Client: The target is the DUF4430 domain-containing protein from Ralstonia solanacearum: QSLQLAFVQGQSASQPDPFTYTLEYYGYSQSTQYPGYLGYELESINTFDADASHYWELAVNGQPSSSGIDTTFPNPGATVTFTYQTINTRHLAANSRQKAIQERRAARSGVRLPEPA

The starting binder is: GRRYRLKFPESSRLLPPEPDDPDVEFRRLVILEAEDENGRRRLWRLEVFYYKDRGPIAVLRQIQ

Here is the predicted structure of the unmutated complex.
Amino acid sequence: QSLQLAFVQGQSASQPDPFTYTLEYYGYSQSTQYPGYLGYELESINTFDADASHYWELAVNGQPSSSGIDTTFPNPGATVTFTYQTINTRHLAANSRQKAIQERRAARSGVRLPEPA
Amino acid sequence: GRRYRLKFPESSRLLPPEPDDPDVEFRRLVILEAEDENGRRRLWRLEVFYYKDRGPIAVLRQIQ
Repeated sequence: QSLQLAFVQGQSASQPDPFTYTLEYYGYSQSTQYPGYLGYELESINTFDADASHYWELAVNGQPSSSGIDTTFPNPGATVTFTYQTINTRHLAANSRQKAIQERRAARSGVRLPEPA
Repeated sequence: GRRYRLKFPESSRLLPPEPDDPDVEFRRLVILEAEDENGRRRLWRLEVFYYKDRGPIAVLRQIQ
């Protein structure tokens, strides 16, 4: 069971303090550094939006996933975490899928991503 | 594409701060329901921890 399906099925609208979230579909990368499927990413929970400099890091049992929310398949007893944090240049250098996603986020906002030294 | 059938028995609930973590301002609990490919009901517990000084952490587990 993919994490994307759990999120799609779980959206609620009937609370006085509603929980909201969004997923974004990034399709396939055209980057030569990561020519492959990008998939779905968590874009927001309530007011915490991913953008050029922020993202929700997906991890399974404390290990960051190298694939998107729709292609991560945790075992039944696994703990899945999404950590809202700021992008840094070391992370981008080590994670070409995330770099491709952040480049699209930056292009939408007109912001350039920092380059590694 | 494949889809899980939706059942929405629960909504989100604000919870008090984590008793043993003073950096948590509050928590939000969401119960998510989905059916797997075999028609079995699966529940997921999503707990979002909101902090004073850093970004939130959302923790997701499948409930048996």

Consultant: All structures and outcomes here are computed predictions and may not reflect real binding.

Client: The first trial is Ser12Val/Leu14Tyr/Pro56Leu. Binder Ser12 grazes the target and Leu14 meets its Asp17, while Pro56 nestles against target Phe48, Trp56 and Tyr84, hydrogen-bonding to Tyr84's backbone. Gain or loss?

Consultant: A large predicted loss, with no reliable placement of the binder. Proline's compact ring may suit that aromatic cluster, though any of the substitutions could be responsible.

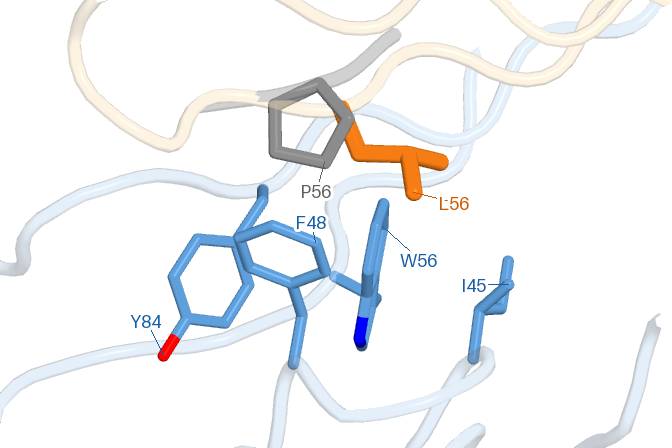
Pro56Leu beside target Phe48, Trp56 and Tyr84, with the old side chain gray, the new orange and target residues blue. Throughout, dashed lines are the polar contacts of just the one model drawn; the description keeps to bonds found in a majority of the models.

Client: Give a verdict on Leu6Phe/Phe8Gln/Glu47Val. Leu6 only brushes the target; the others make no lasting contact.

Consultant: Predicted tighter, so this becomes the parent sequence. The binder shifts: Gln8 rests on target Tyr21, which Phe6 grazes. Binder Pro9 gains target Phe19 and Tyr21, and binder Arg2 gains target Pro76. Val47 stays clear. The broader interface probably helps, but no single substitution can take credit.

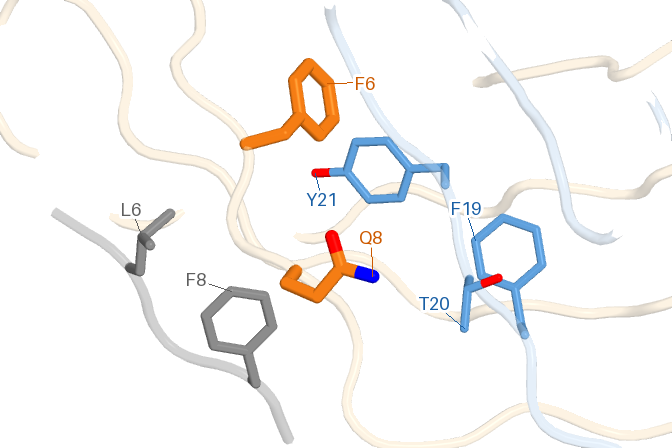
Phe8Gln and Leu6Phe near target Phe19 and Tyr21, with the old binder overlaid on the new pose.

Client: Predict the outcome of Gln8Phe/Tyr50Trp. Gln8 lies against target Tyr21, and Tyr50 against target Phe48.

Consultant: Complex formation is predicted to be strongly disfavoured, and no dependable pose emerges. The starting binder docks with Phe8, so suspicion leans toward the bulkier Trp50.

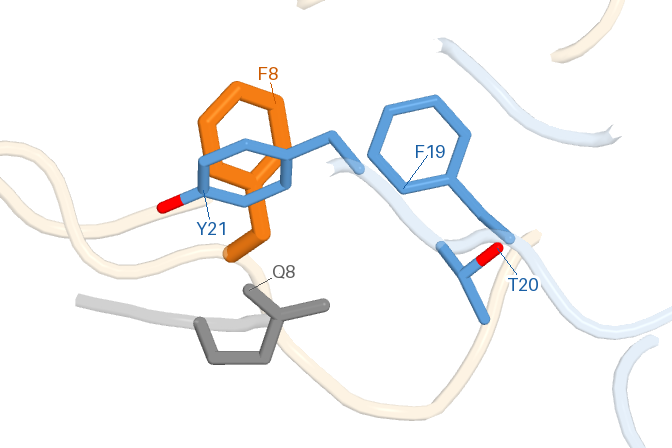
Gln8Phe near target Phe19 and Tyr21, overlaid on the parent's pose.

Client: What would you anticipate from Glu10Leu/Asp53Asn? Neither original residue touches the target steadily.

Consultant: A predicted improvement, and both join the parent sequence. The pose moves, yet neither new residue makes steady contact, so the contacts offer no explanation. Shedding negative charge might help, as might leucine's suitability for a strand.

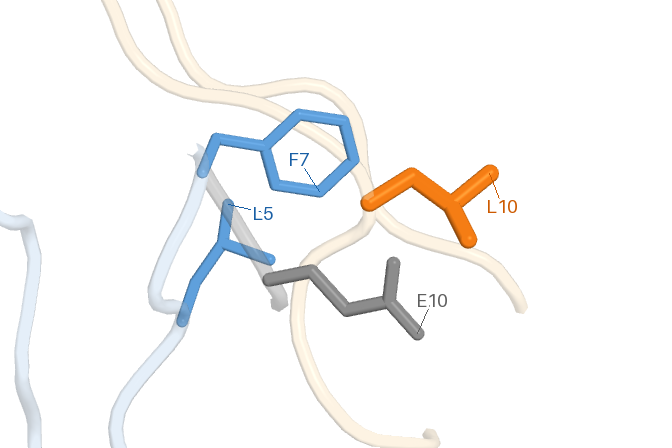
Glu10Leu near target Leu5 and Phe7, with the old binder overlaid on the new pose.

Client: Leu10Pro/Arg13Lys alters strand residues without steady target contacts. Is it a gain or a loss?

Consultant: Seemingly a loss in predicted binding. Both remain out of contact, but the binder moves, and its Gly1, Arg2 and Arg3 lose their hold on target Asn75, Pro74 and Phe73, respectively. Proline lacks a backbone NH and may distort the strand.

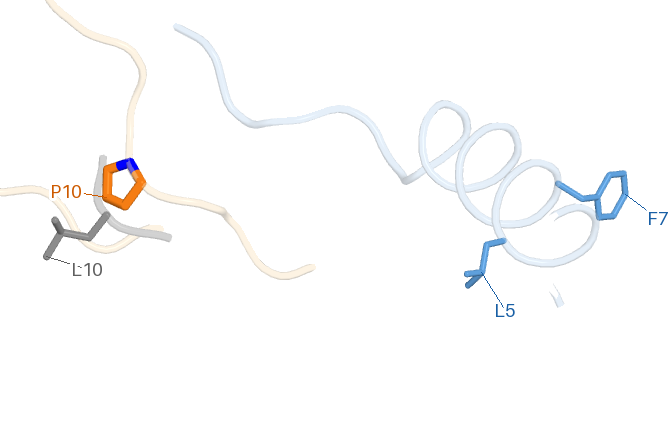
Leu10Pro near target Leu5 and Phe7.

Client: In Pro9Ala/Arg28Glu/Ile57Met, Pro9 touches target Leu5, Phe19 and Tyr21. Arg28 leans on target Phe19 and grips Asp17 by a salt bridge and a hydrogen bond to its backbone. Ile57 covers target Thr83. Tighter or looser?

Consultant: Looser, by prediction. Ala9 merely skims target Phe19, while Met57 keeps Thr83. Glu28 retains target Phe19 and hydrogen-bonds to Asn46, but abandons Asp17. Losing the charge pairing and proline's packing plausibly outweighs the new bond.

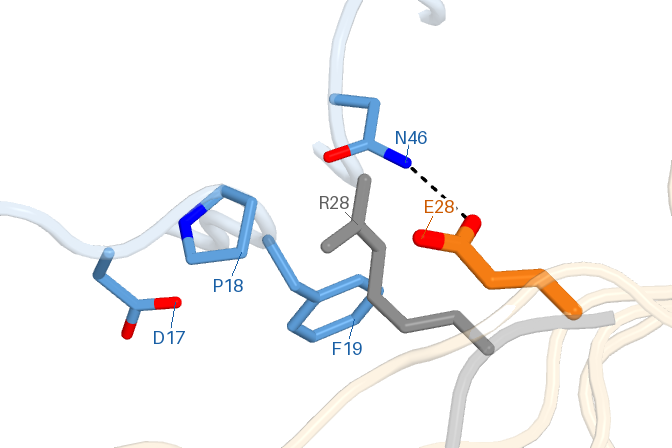
Arg28Glu with target Asp17, Phe19 and Asn46.

Client: How does Gly1Trp/Arg28Val/Val30Ala affect complex formation? Gly1's backbone bonds to target Asn75, Arg28 holds target Asp17 and Phe19, and Val30 also meets Phe19.

Consultant: It is predicted to be heavily disfavoured. Trp1 and Ala30 have no stable contacts, Val28 only brushes target Pro18 and Phe19, and the binder's N-terminus detaches as the pose changes. The shorter side chains likely uncover Phe19, and valine cannot pair with Asp17.

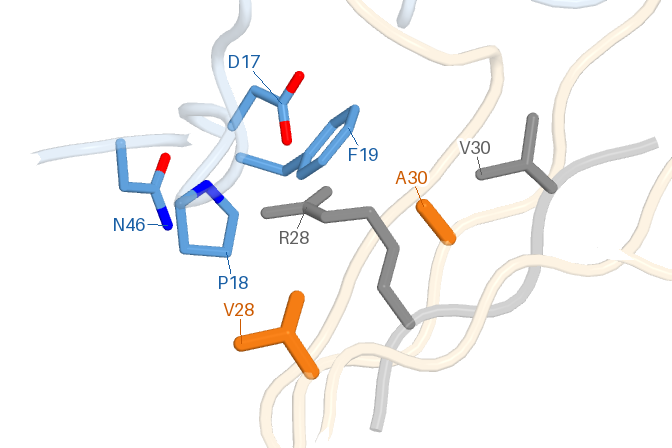
Arg28Val and Val30Ala near target Asp17 and Phe19.

Client: What do you expect of Arg2Glu/Tyr4Arg/Leu46Glu? Arg2 bonds to target Pro74's backbone and touches Pro76, Tyr4 lies on target Pro74, and Leu46 on target Phe19.

Consultant: A steep predicted decline. The binder repositions, with Glu2 and Arg4 making backbone bonds to target Tyr25 and Leu23 instead, and Arg4 also engaging target Tyr40. Glu46 hardly reaches target Phe19. A carboxylate probably suits that hydrophobic spot poorly.

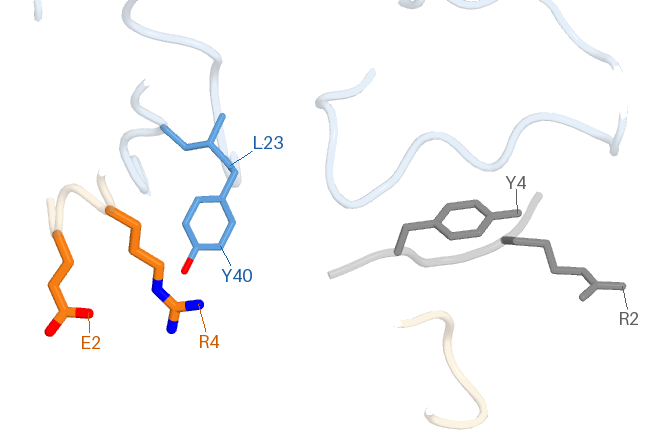
Tyr4Arg and Arg2Glu near target Leu23 and Tyr40, with the old binder overlaid on the new pose.

Client: With Leu14Glu/Gly55Met/Ile57Ala, Leu14 starts against target Asp17, Gly55 just skims target Tyr84, and Ile57 sits on target Thr83. Gain or loss?

Consultant: A substantial predicted loss. Met55 reaches target Tyr84 and Gln85, but Glu14 and Ala57 make only faint contact, and the shifted binder loses N-terminal contacts. Glutamate may repel target Asp17, and alanine seems too short to cover Thr83.

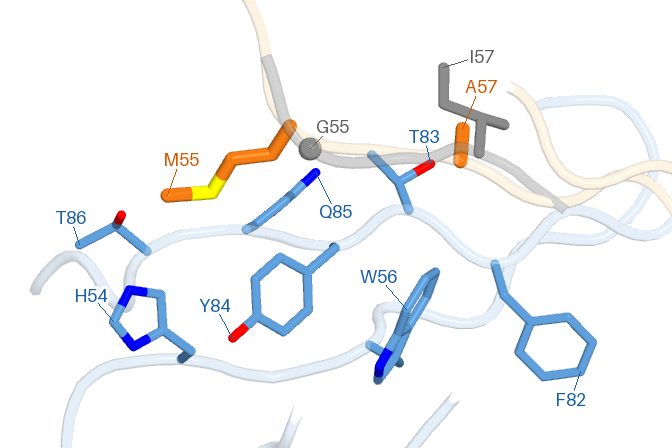
Gly55Met and Ile57Ala near target Thr83, Tyr84 and Gln85.

Client: Your verdict on Arg2Ile/Ala58Phe? Arg2 holds target Pro74 and Pro76; Ala58 pairs with target Phe82, backbone to backbone.

Consultant: Predicted much looser. Ile2 loses contact. Phe58 keeps the backbone bond and adds target Phe19, Ile45 and Trp56, but the binder shifts, and its Tyr4, Pro9 and Tyr50 each lose a partner. The ring may wedge the surfaces apart.

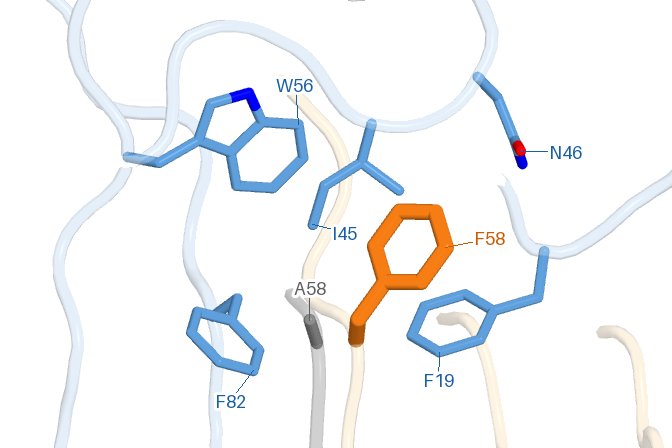
Ala58Phe among target Phe19, Ile45, Trp56 and Phe82.

Client: Predict the effect of Leu14Ile/Ile57Val, where the original residues touch target Asp17 and Thr83, respectively.

Consultant: Complex formation is predicted to be essentially unaffected, so the parent sequence stays. The pose shifts and Ile14 only grazes target Asp17, while Val57 keeps Thr83. Valine is also hydrophobic and beta-branched, which probably preserves the strand's packing.

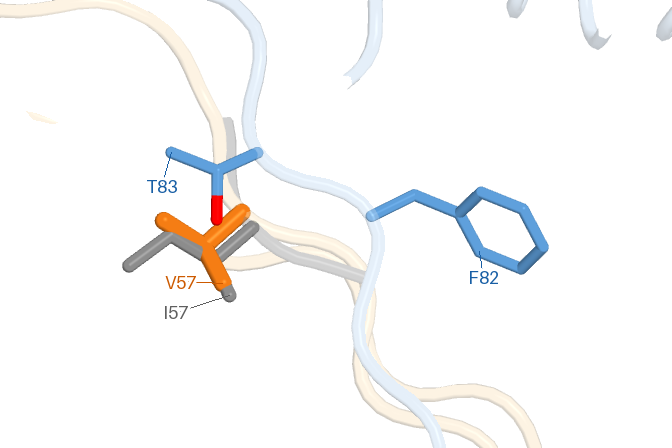
Ile57Val beside target Phe82 and Thr83.

Client: And what would Gly1Glu/Leu10Pro/Leu60Gln do? Gly1 bonds to target Asn75, Leu10 has no steady partner, and Leu60 both lies against target Val80 and pairs with its backbone.

Consultant: I expect a sharp decline, with no trustworthy docking. Pro10 is again suspect, and polar glutamine may be a poor neighbour for target Val80.

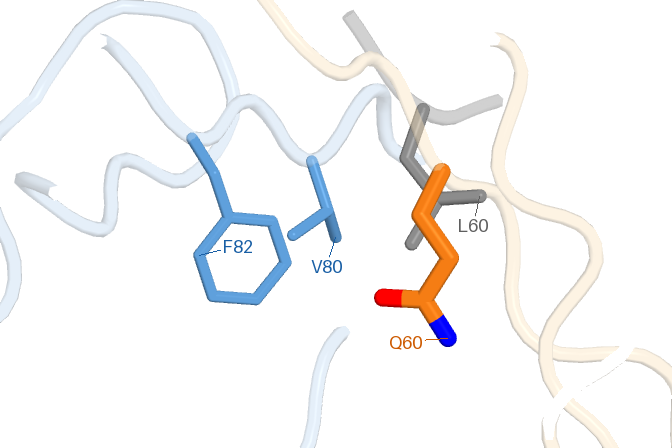
Leu60Gln near target Val80 and Phe82.

Client: Is Ser12Thr/Pro56Val a gain or a loss? Ser12 brushes target Asp17 and Phe19; Pro56 occupies the target's Phe48, Trp56 and Tyr84 cluster.

Consultant: A predicted loss. Val56 keeps proline's contacts, and Thr12 bonds to target Asp17's backbone and settles against Phe19, though the shift separates binder Tyr4 from target Pro74. The local contacts don't explain the result; perhaps proline's rigidity matters.

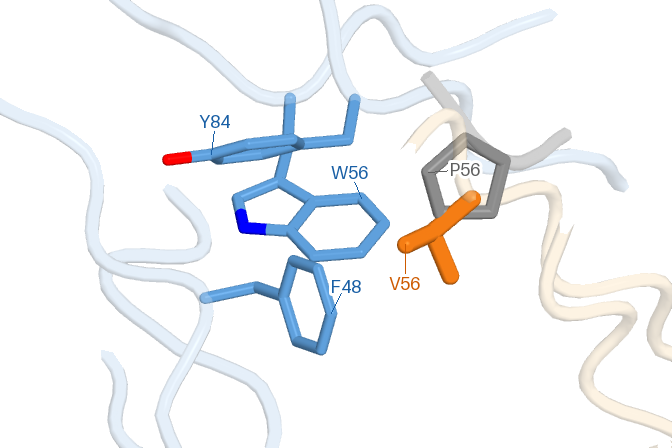
Pro56Val with target Phe48, Trp56 and Tyr84.

Client: Tighter, looser or the same for Arg28Met/Leu46Ile/Leu60Ala? Arg28 grips target Asp17 and shares target Phe19 with Leu46, while Leu60 meets target Val80.

Consultant: Far looser, in the prediction. Met28 keeps target Phe19 but loses Asp17, Ile46 moves to target Phe7, and Ala60 retains only its backbone bond. The binder's N-terminal contacts suffer too. Hydrophobic bulk alone apparently cannot replace arginine, though the other substitutions may contribute.

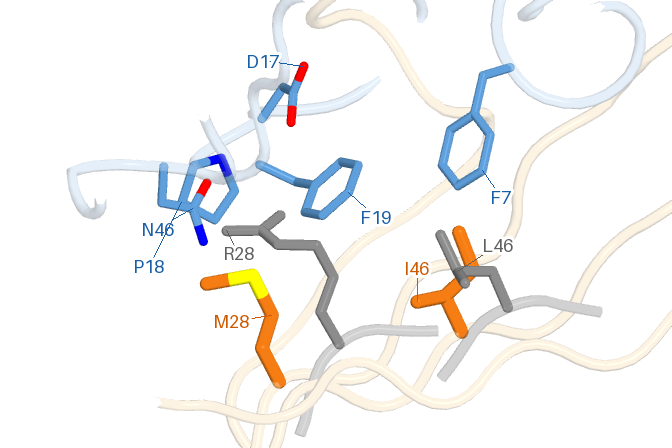
Arg28Met and Leu46Ile near target Phe7, Asp17 and Phe19.

Client: What does Leu10Lys/Ala58Ile/Gln62Glu mean for complex formation? Leu10 lacks steady contact, Ala58 pairs with target Phe82, and Gln62 rests on target Pro76.

Consultant: It is predicted to be greatly disfavoured. Lys10 stays clear and Glu62 loses target Pro76. Ile58 keeps its backbone bond and reaches target Ile45 and Trp56, but the pose changes. Extra bulk at binder position 58 may again displace the binder.

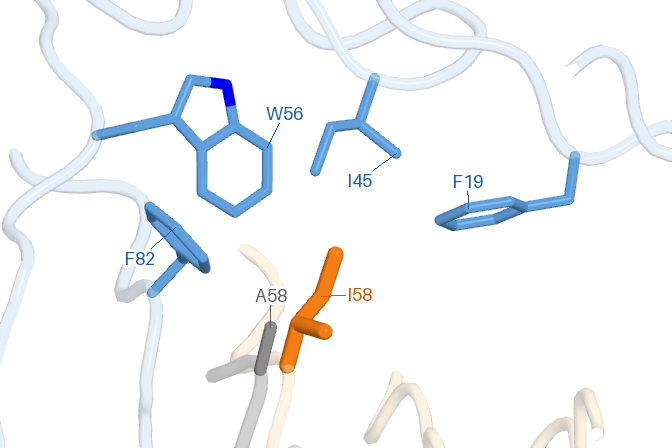
Ala58Ile among target Phe19, Ile45, Trp56 and Phe82.

Client: What do you anticipate for Ala58Glu/Leu60Ser/Arg61Lys? Ala58 and Leu60 pair with the backbones of target Phe82 and Val80; Arg61 hydrogen-bonds to target Thr79.

Consultant: A major predicted decline, leaving the binder's position uncertain. Glu58 would point a charge toward hydrophobic residues, and serine would probably give up leucine's packing against target Val80.

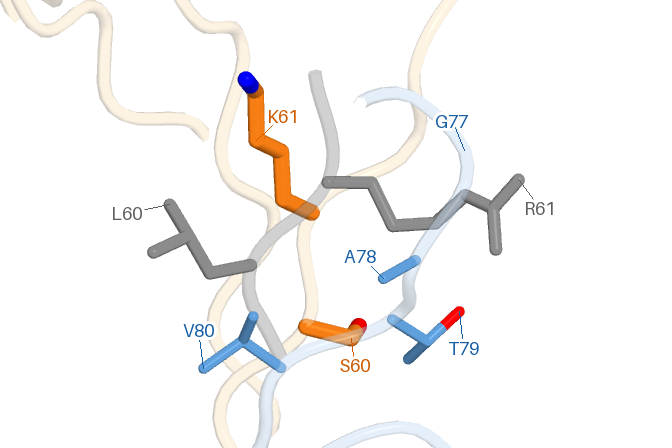
Arg61Lys and Leu60Ser near target Thr79 and Val80, overlaid on the parent's pose.

Client: Would Ala58Tyr/Val59Thr/Gln62Met be a gain or a loss? The original residues meet target Phe82, Thr81 and Pro76, respectively.

Consultant: A large predicted loss, without a credible docked arrangement. Tyr58 may crowd the paired strands. Every enlargement there fares badly, although each comes with other substitutions.

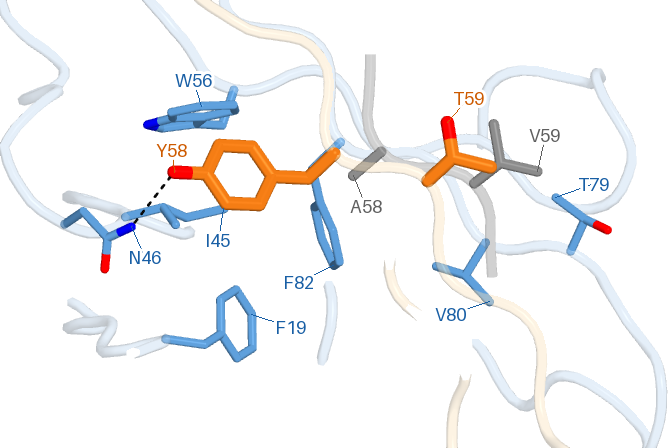
Ala58Tyr and Val59Thr near target Phe19, Trp56, Val80 and Phe82.

Client: Which design comes out best, and what does this target want?

Consultant: The best carries Leu6Phe/Phe8Gln/Glu10Leu/Glu47Val/Asp53Asn. It is predicted to bind far better than the start, with a confidently modelled interface: GRRYRFKQPLSSRLLPPEPDDPDVEFRRLVILEAEDENGRRRLWRLVVFYYKNRGPIAVLRQIQ

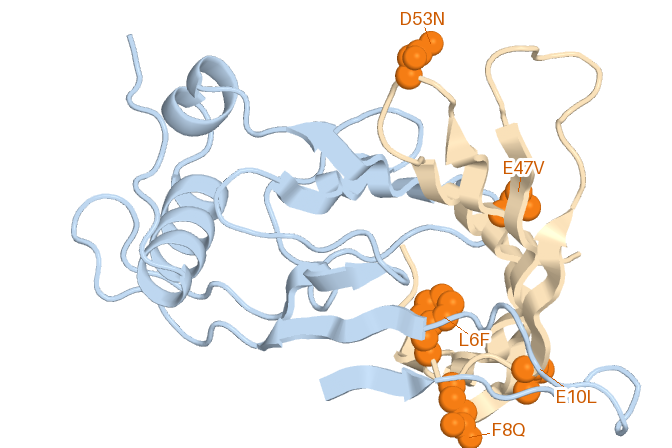
The final complex, with the target pale blue, the binder pale orange and side chains differing from the start as orange spheres.

Consultant: The predictions favour a binder strand paired with the target's Val80 to Tyr84 stretch. On the binder, that means proline at 56, isoleucine or valine at 57, small alanine at 58 and hydrophobic leucine at 60, with Tyr50 nearby against target Phe48. They also favour surrounding target Phe19 with binder Pro9, Val30 and Leu46, pairing binder Arg28 with target Asp17, and keeping the binder's N-terminus against the target's Phe73 to Pro76 loop.

Since the substitutions come in groups, the cautions are inferences: avoid bulk or charge at binder position 58, small or polar residues at 60, proline at 10, and acidic residues facing target Asp17 or Phe19.